# Designing a minibinder against ribosomal protein uL24

Target, the bacterial large ribosomal subunit protein uL24: MKKINIRKDDIVQVISGEDVGKKGRVLKIVDEKKKAIVEGINLVKKHKKATKQGEQSGIITMESPISVSNLMIVCPKCNQLTRISHSKTEKKSVRVCKKCGEMISR

Starting binder, 63 residues: GERMELKRYFEEQMRVAAAQGNESGMDNIEYLLENKLDDYLEEGKSVEEIKRIPETVMRLAAQ

Predicted structure:
């Protein structure tokens, strides 16, 4: 069983796939926490068919979900690609950047 | 099999990172090996594609 380390509003960098090296903010976690929608990443064009009388068809651009296995978090303090340590505080486990030791907010 | 070949490759890349003083790259590759390798195989990534991942992570960590 694998822990989920990436959350909404995290900054992530793509480590595999067509968008390797790009960074973006996680907009949403989807597909039972296996995929994420990341701002500016995995942009696709979707043809919207007219399904109602009078509705225009067109092409829209949107972020498509990307597997979290292709992402790693970027620490907002040290701006480094890093893994997350979970450190317990008084009441809860917090996420901590393994490199710089700063708490990753949220 | 392919998994063992990939495991050996990840471990070799960890040694390369360590020799370069790239502790961050080494730690990140170890994380990928322990936590994501099976996911990459289940997703149908080719051996060549998976081999590029530790190389990429080492390069990004060196920046």
């Amino acid at each position: 069983m694998k822990k989920i380390n990436i959350r909404k509003d995290d900054i992530v960098q793509v480590i595999s796939g067509e968008d390797v090296g790009k960074k973006g903010r996680v907009l949403k976690i989807v597909d039972e926490k296996k995929k994420a929608i990341v701002e500016g990443i995995n942009l696709v064009k979707k043809h919207k068919k007219a399904t109602k009388q009078g509705e225009q068809s067109g092409i829209i651009t949107m972020e498509s979900p990307i597997s979290v296995s292709n992402l790693m978090i970027v620490c907002p303090k040290c701006n480094q690609l890093t893994r997350i340590s979970h450190s317990k505080t008084e009441k809860k486990s917090v996420r901590v950047c393994k490199k710089c030791g700063e708490m990753i907010s949220r | 099999g392919e998994r063992m070949e990939l495991k050996r490759y990840f471990e070799e890349q960890m040694r390369v990172a360590a020799a370069q003083g790239n502790e961050s790259g080494m730690d990140n590759i170890e994380y990928l090996l322990e936590n994501k390798l099976d996911d990459y195989l289940e997703e149908g990534k080719s051996v060549e594609e998976i081999k590029r991942i530790p190389e990429t992570v080492m390069r990004l960590a060196a920046q």

The binder's second and third helices face a site made up of the target's nonpolar Ile15, Met72 and Leu81, its polar Ser16, Ser67, Ser69 and Asn70, and basic residues including Lys2, Arg83 and Lys99. Every structure and outcome here is computed, and none has been measured in the laboratory.

Each step mutates the template, meaning the best binder so far, and is compared with it.

## Step 1: E43D, T56E, Q63H

Q: Binder Glu43 hydrogen-bonds to target Ser67 and Ser69, binder Thr56 rests on target Ile15, and binder Gln63 has no steady partner. Do E43D, T56E and Q63H help or hurt?

A: They hurt predicted binding and are dropped. Asp43 keeps the serine bonds and His63 stays free, while Glu56 moves to target Val20. A charge on this nonpolar patch may be the cost.

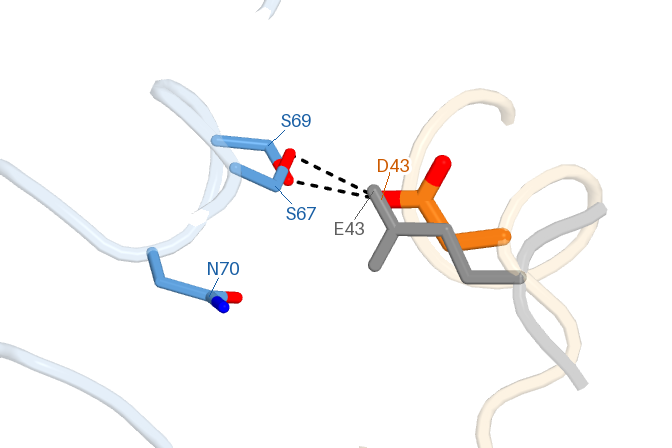
E43D beside target Ser67, Ser69 and Asn70, with the old side chain gray, the new one orange and target residues blue. Only one of the repeated predictions is pictured each time, with dashes for its possible hydrogen bonds; the discussion ignores those that don't recur across predictions.

## Step 2: Y40F

Q: Binder Tyr40 lies against target Ser69 and hydrogen-bonds to its backbone. Plainly put, does Y40F help or harm binding?

A: Neither, really, in the prediction, so the template stands. Phe40 loses the bond but keeps the packing, suggesting that the hydroxyl adds little.

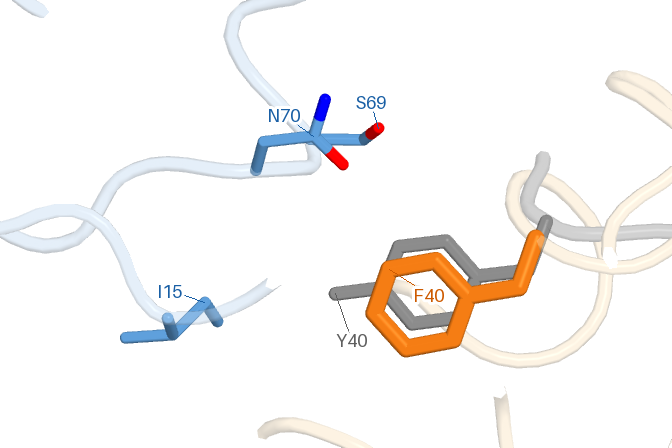
Y40F with target Ile15, Ser69 and Asn70.

## Step 3: E43K, K45E, Q63L

Q: Binder Glu43 bonds to the target's serines, binder Lys45 bonds to target Asn70, and binder Gln63 is free. If the template acquires E43K, K45E and Q63L, which way does binding move?

A: Downward, by prediction, and the set is discarded. The binder cannot be placed reliably. Reversing both charges may disrupt the hydrogen bonds to this polar patch.

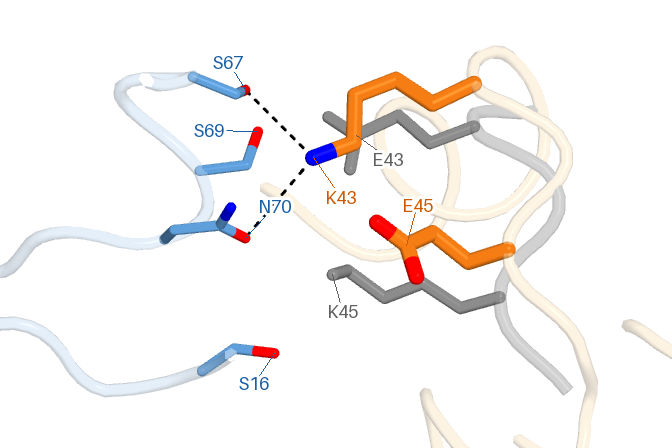
E43K and K45E near target Ser16, Ser67, Ser69 and Asn70.

## Step 4: E43N, K45S, Q63D

Q: With the same starting contacts, do E43N, K45S and Q63D help or hurt?

A: They are predicted to hurt and are not kept. Asn43 only grazes the target's serines, Ser45 has no lasting partner, and Asp63 brushes target Gln80. The shorter side chains at 43 and 45 probably fall short of their partners.

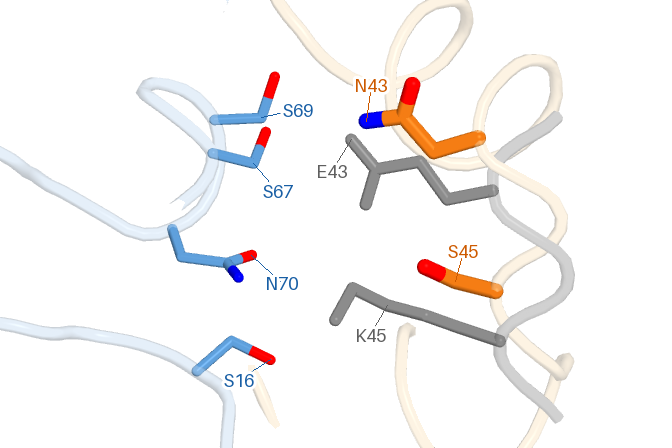
E43N and K45S near target Ser16, Ser67, Ser69 and Asn70.

## Step 5: Q63R

Q: Gln63, at the binder's tip, makes no steady target contact. Does Q63R help binding or harm it?

A: Neither, in the model, and the template is unchanged. Arg63 also finds no partner, which likely explains the indifference.

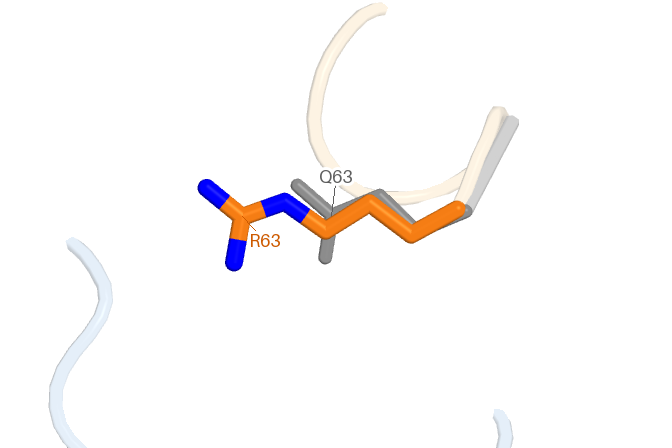
Q63R, with no target residue close enough to draw.

## Step 6: E30V, L32V, Y40T

Q: The binder's Glu30 grazes target Arg83, its Leu32 packs against target Ile15, and its Tyr40 holds target Ser69. Given E30V, L32V and Y40T, where does binding go?

A: Downward, the model predicts, so they are dropped. Val30 still grazes Arg83, Val32 loses Ile15, and Thr40 scarcely reaches Ser69. The binder shifts, gaining a salt bridge to Arg83 while its Asn28 leaves target Met72 and Leu81. The smaller side chains may fill the interface poorly.

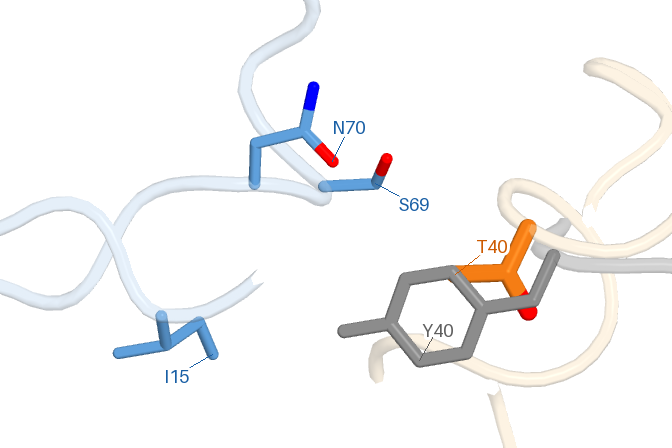
Y40T with target Ile15, Ser69 and Asn70.

## Step 7: Y40Q

Q: Binder Tyr40 both packs against and bonds to target Ser69. Does Y40Q help or hurt?

A: Neither, as predicted, and Tyr40 stays. Gln40 hydrogen-bonds to target Ser16, Ser69 and Asn70, but binder Asn28 loses target Met72 and Leu81. Gains and losses may cancel.

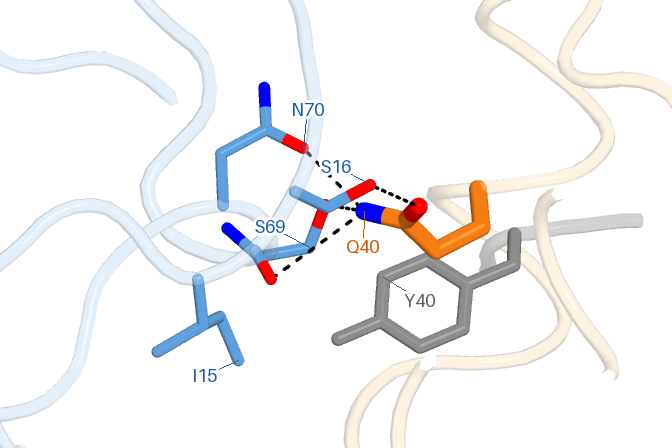
Y40Q with target Ile15, Ser16, Ser69 and Asn70.

## Step 8: D27Y, N28Y, V57F

Q: The binder's Asp27 forms a salt bridge with target Lys98, its Asn28 touches target Met72 and bonds to the Leu81 backbone, and its Val57 rests on target Ile15. Do D27Y, N28Y and V57F help or harm binding?

A: They harm predicted binding severely and are discarded. No trustworthy placement emerges. The added rings may crowd the interface, though none can be blamed individually.

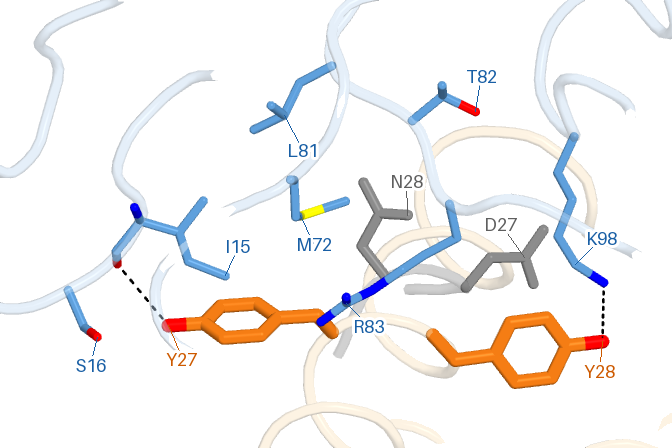
N28Y and D27Y near target Met72, Leu81, Arg83 and Lys98.

## Step 9: D39E

Q: Binder Asp39 forms a salt bridge with target Lys2. Supposing the template takes D39E, which way does binding move?

A: Probably nowhere; the prediction is flat and Asp39 stays. Glu39 leans on target Ser69 instead, and binder Lys36 loses its bond to the target's Val68 backbone. The salt bridge seems dispensable.

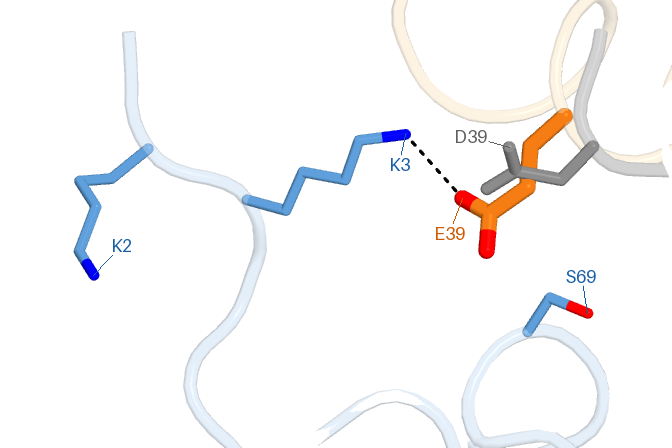
D39E with target Lys2, Lys3 and Ser69.

## Step 10: S24D, E30K, L60K

Q: The binder's Ser24 bonds to target Lys99, its Glu30 brushes target Arg83, and its Leu60 packs against target Gln13 and Leu81. Do S24D, E30K and L60K help or hurt?

A: They hurt badly in the prediction and are dropped. The binding position becomes uncertain. Lys60 may bury a charge and Lys30 may repel Arg83, but their separate effects are unknown.

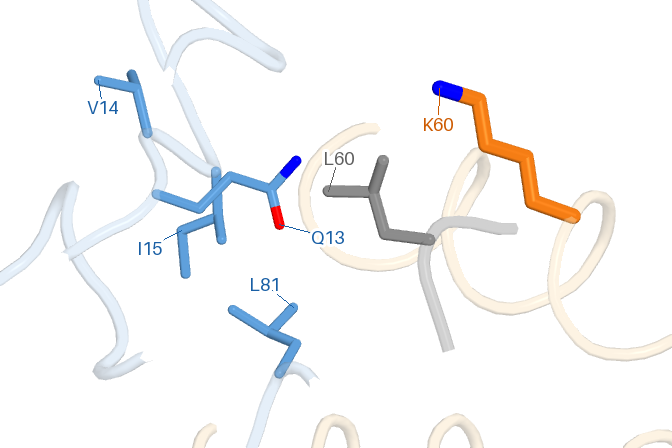
L60K, laid onto the template's pose, with target Gln13, Val14, Ile15 and Leu81.

## Step 11: D27Q, Y40M, K45R

Q: The binder's Asp27, Tyr40 and Lys45 engage the target's Lys98, Ser69 and Asn70, respectively. In plain terms, do D27Q, Y40M and K45R help or harm?

A: Neither, really: predicted binding holds level and the template stands. Gln27 bonds to target Arg83, Met40 only skims Ser69, and Arg45 bonds to target Ser16, Ser69 and Asn70. Arginine appears able to fill lysine's role as a long hydrogen-bond donor.

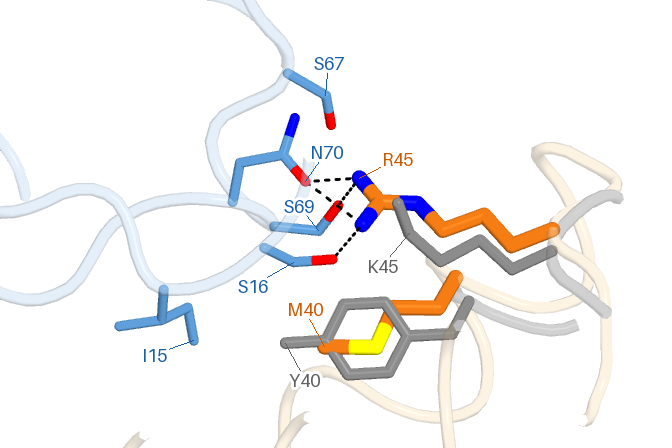
K45R and Y40M with target Ser16, Ser67, Ser69 and Asn70.

## Step 12: N28F

Q: Binder Asn28 touches target Met72 and bonds to the target's Leu81 backbone. If the template acquires N28F, where does binding go?

A: Upward, by prediction, and this becomes the template. Phe28 spreads over target Met72, Leu81, Thr82 and Arg83, and binder Asp27 gains a salt bridge to Arg83. The broader packing and new ion pair plausibly outweigh the lost backbone bond.

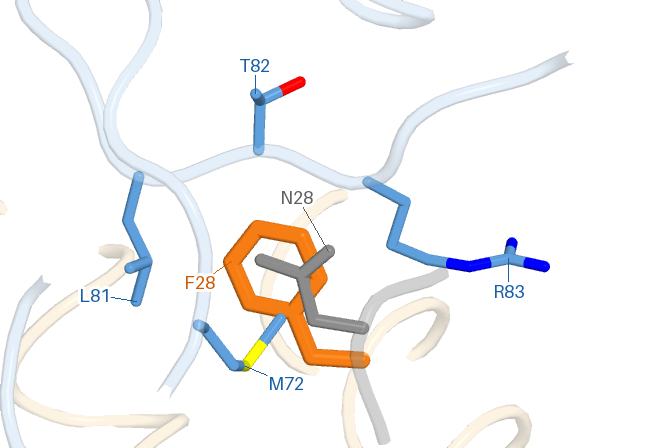
N28F with target Met72, Leu81, Thr82 and Arg83.

## Step 13: S24A, E43S, K45E

Q: The binder's Ser24 bonds to target Lys99, its Glu43 to target Ser67 and Ser69, and its Lys45 to target Ser16 and Asn70. Do S24A, E43S and K45E help or hurt?

A: They hurt predicted binding greatly and are discarded. The model finds no dependable arrangement, perhaps because polar anchors at both ends of the helix are disturbed together.

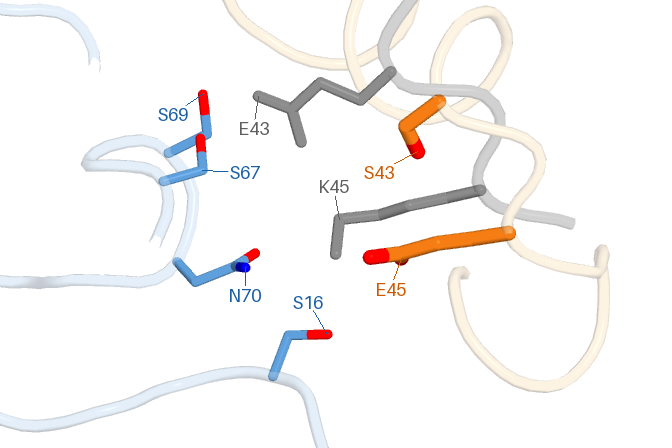
E43S and K45E near target Ser16, Ser67, Ser69 and Asn70.

## Step 14: S24D, K36Y, T56V

Q: The binder's Ser24 bonds to target Lys99, its Lys36 now lacks a steady partner, and its Thr56 rests on target Ile15. Do S24D, K36Y and T56V help or harm binding?

A: They help in the prediction and all enter the template. Asp24 forms a salt bridge with Lys99. Tyr36 packs against target Lys3 and Ser69 and bonds to the Ile4 backbone, while nonpolar Val56 covers target Ile15 and Val20. Any of these could contribute. S24D also appears in step 10, whose loss may therefore stem from its companions.

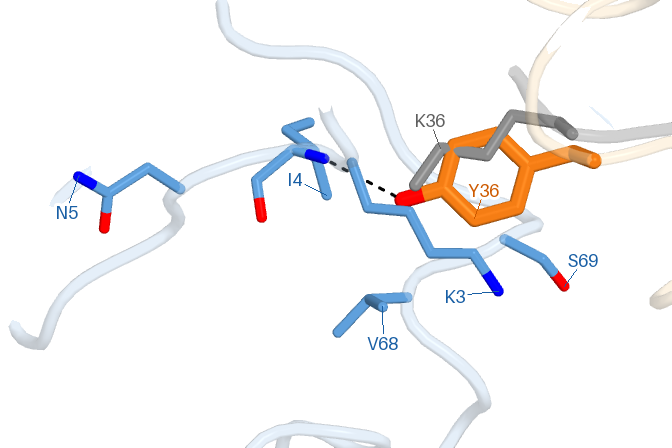
K36Y with target Lys3, Ile4, Asn5, Val68 and Ser69.

## Step 15: F28L, N35Y, L60I

Q: The binder's Phe28 covers target Met72 and Leu81 through Arg83, its Asn35 touches target Met1 and bonds to the Lys2 backbone, and its Leu60 meets target Gln13 and Leu81. With F28L, N35Y and L60I, which way does binding move?

A: Downward, the model predicts, so the template stands. Leu28 and Ile60 keep the same partners, Tyr35 packs against and bonds to Met1, and binder Asp27 stops packing against Arg83. These modest differences do not clearly explain the decline.

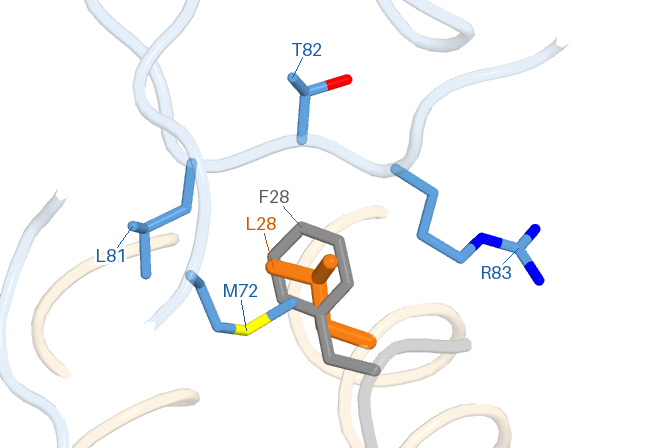
F28L with target Met72, Leu81, Thr82 and Arg83.

## Step 16: E43K, V56I, L60I

Q: The binder's Glu43 bonds to target Ser67 and Ser69, its Val56 covers target Ile15 and Val20, and its Leu60 meets target Gln13 and Leu81. Do E43K, V56I and L60I help or hurt?

A: They are predicted to hurt badly and are dropped. Both isoleucines keep the old partners, but Lys43 retains only Ser67. Binder Tyr31 loses its bonds to the target's Lys2 and Ile4 backbone, and binder Tyr36 leaves target Lys3. The charge reversal is a plausible cause, though L60I also recurs from step 15.

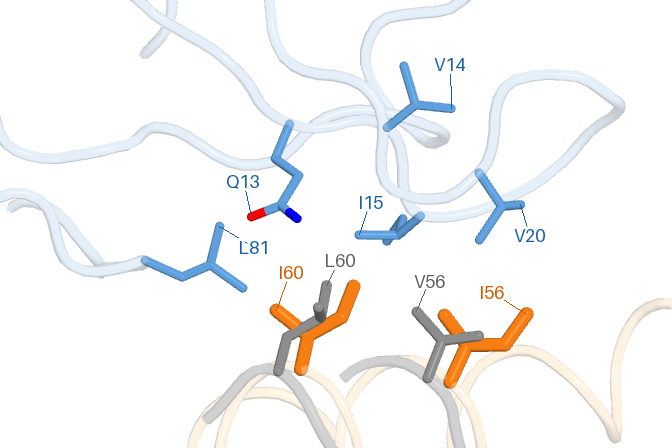
L60I and V56I with target Gln13, Ile15, Val20 and Leu81.

## Step 17: I53Y

Q: Binder Ile53 rests against target Ser16. Plainly, does I53Y help or harm binding?

A: It harms predicted binding, and Ile53 stays. Tyr53 packs against target Ile15 and Ser16 and bonds to Ser16 and Asn70. However, binder Tyr31 and Tyr36 lose their backbone bonds near the target's N-terminus. The larger ring may nudge the binder out of position.

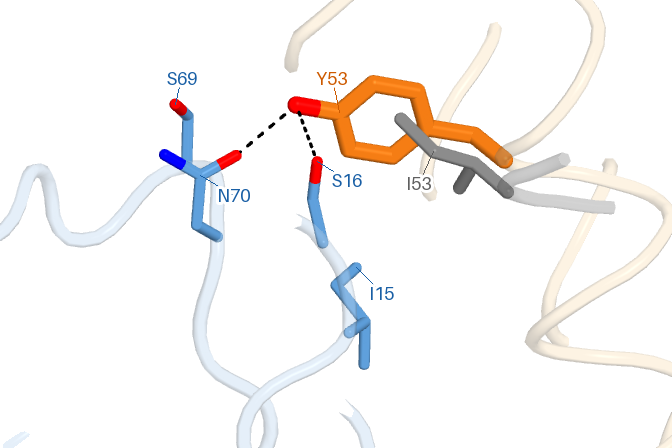
I53Y with target Ile15, Ser16, Ser69 and Asn70.

## Step 18: M26K, F28D, Y40F

Q: The binder's Met26 has no steady target contact, its Phe28 covers target Met72 and Leu81 through Arg83, and its Tyr40 holds target Ser69. Should the template acquire M26K, F28D and Y40F, where does binding go?

A: Upward, by prediction, and all are kept. Lys26 stays free and Phe40 packs against Ser69. Asp28 forms salt bridges with target Arg83 and Lys99, and binder Asp24 now reaches Arg83 as binder Asp27 loses its bridge. Binder Tyr31 trades its earlier backbone bonds for one to target Ile84 and settles on Met72. Charge pairing is a likely contributor, though F28D is never tested alone.

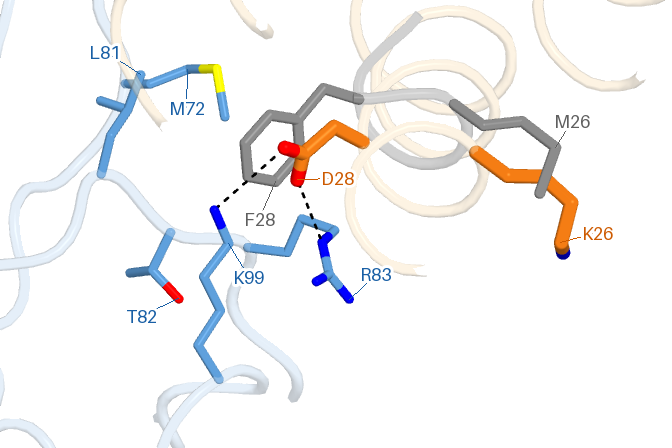
F28D and M26K with target Met72, Leu81, Thr82, Arg83 and Lys99.

## The final design

The best design comes from step 18: GERMELKRYFEEQMRVAAAQGNEDGKDDIEYLLENYLDDFLEEGKSVEEIKRIPEVVMRLAAQ

It differs from the start by S24D, M26K, N28D, K36Y, Y40F and T56V. Its interface is confidently modelled, and its predicted binding is far better than the starting binder's.

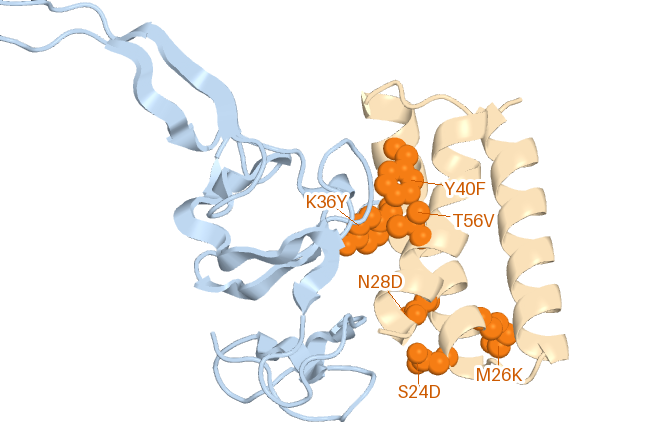
The whole final complex, with the target pale blue, the binder pale orange and side chains that differ from the start as orange spheres.

## What this target wants from a binder

The predictions favor acidic side chains at binder positions 24 and 28, facing target Arg83 and Lys99. Phenylalanine at 28 offers an alternative through packing.

In the middle, they favor aromatic rings. Binder Tyr31 lies on target Met72 and Arg83, while binder Tyr36 ends up against target Ile4, Ile15, Ser69 and Met72, bonding to the Leu71 backbone. Binder Ile53, Val56, Val57 and Leu60 supply aliphatic packing around target Ile15 and Ser16.

At the polar patch, they favor binder Glu43 for target Ser67 and Ser69, and a long donor, lysine or arginine, at 45 for target Ser16 and Asn70. Every variant that replaces Glu43 fares worse, though always alongside other mutations. Binder positions 39, 40 and 63 tolerate some variation.

The predictions argue against tyrosine at 53 and, less certainly, against shortening or reversing the charged pair at 43 and 45, placing charges at 56 or 60, swapping Leu60 for isoleucine, or adding several bulky rings at once. New contacts appear worthwhile only when they outweigh what they displace elsewhere.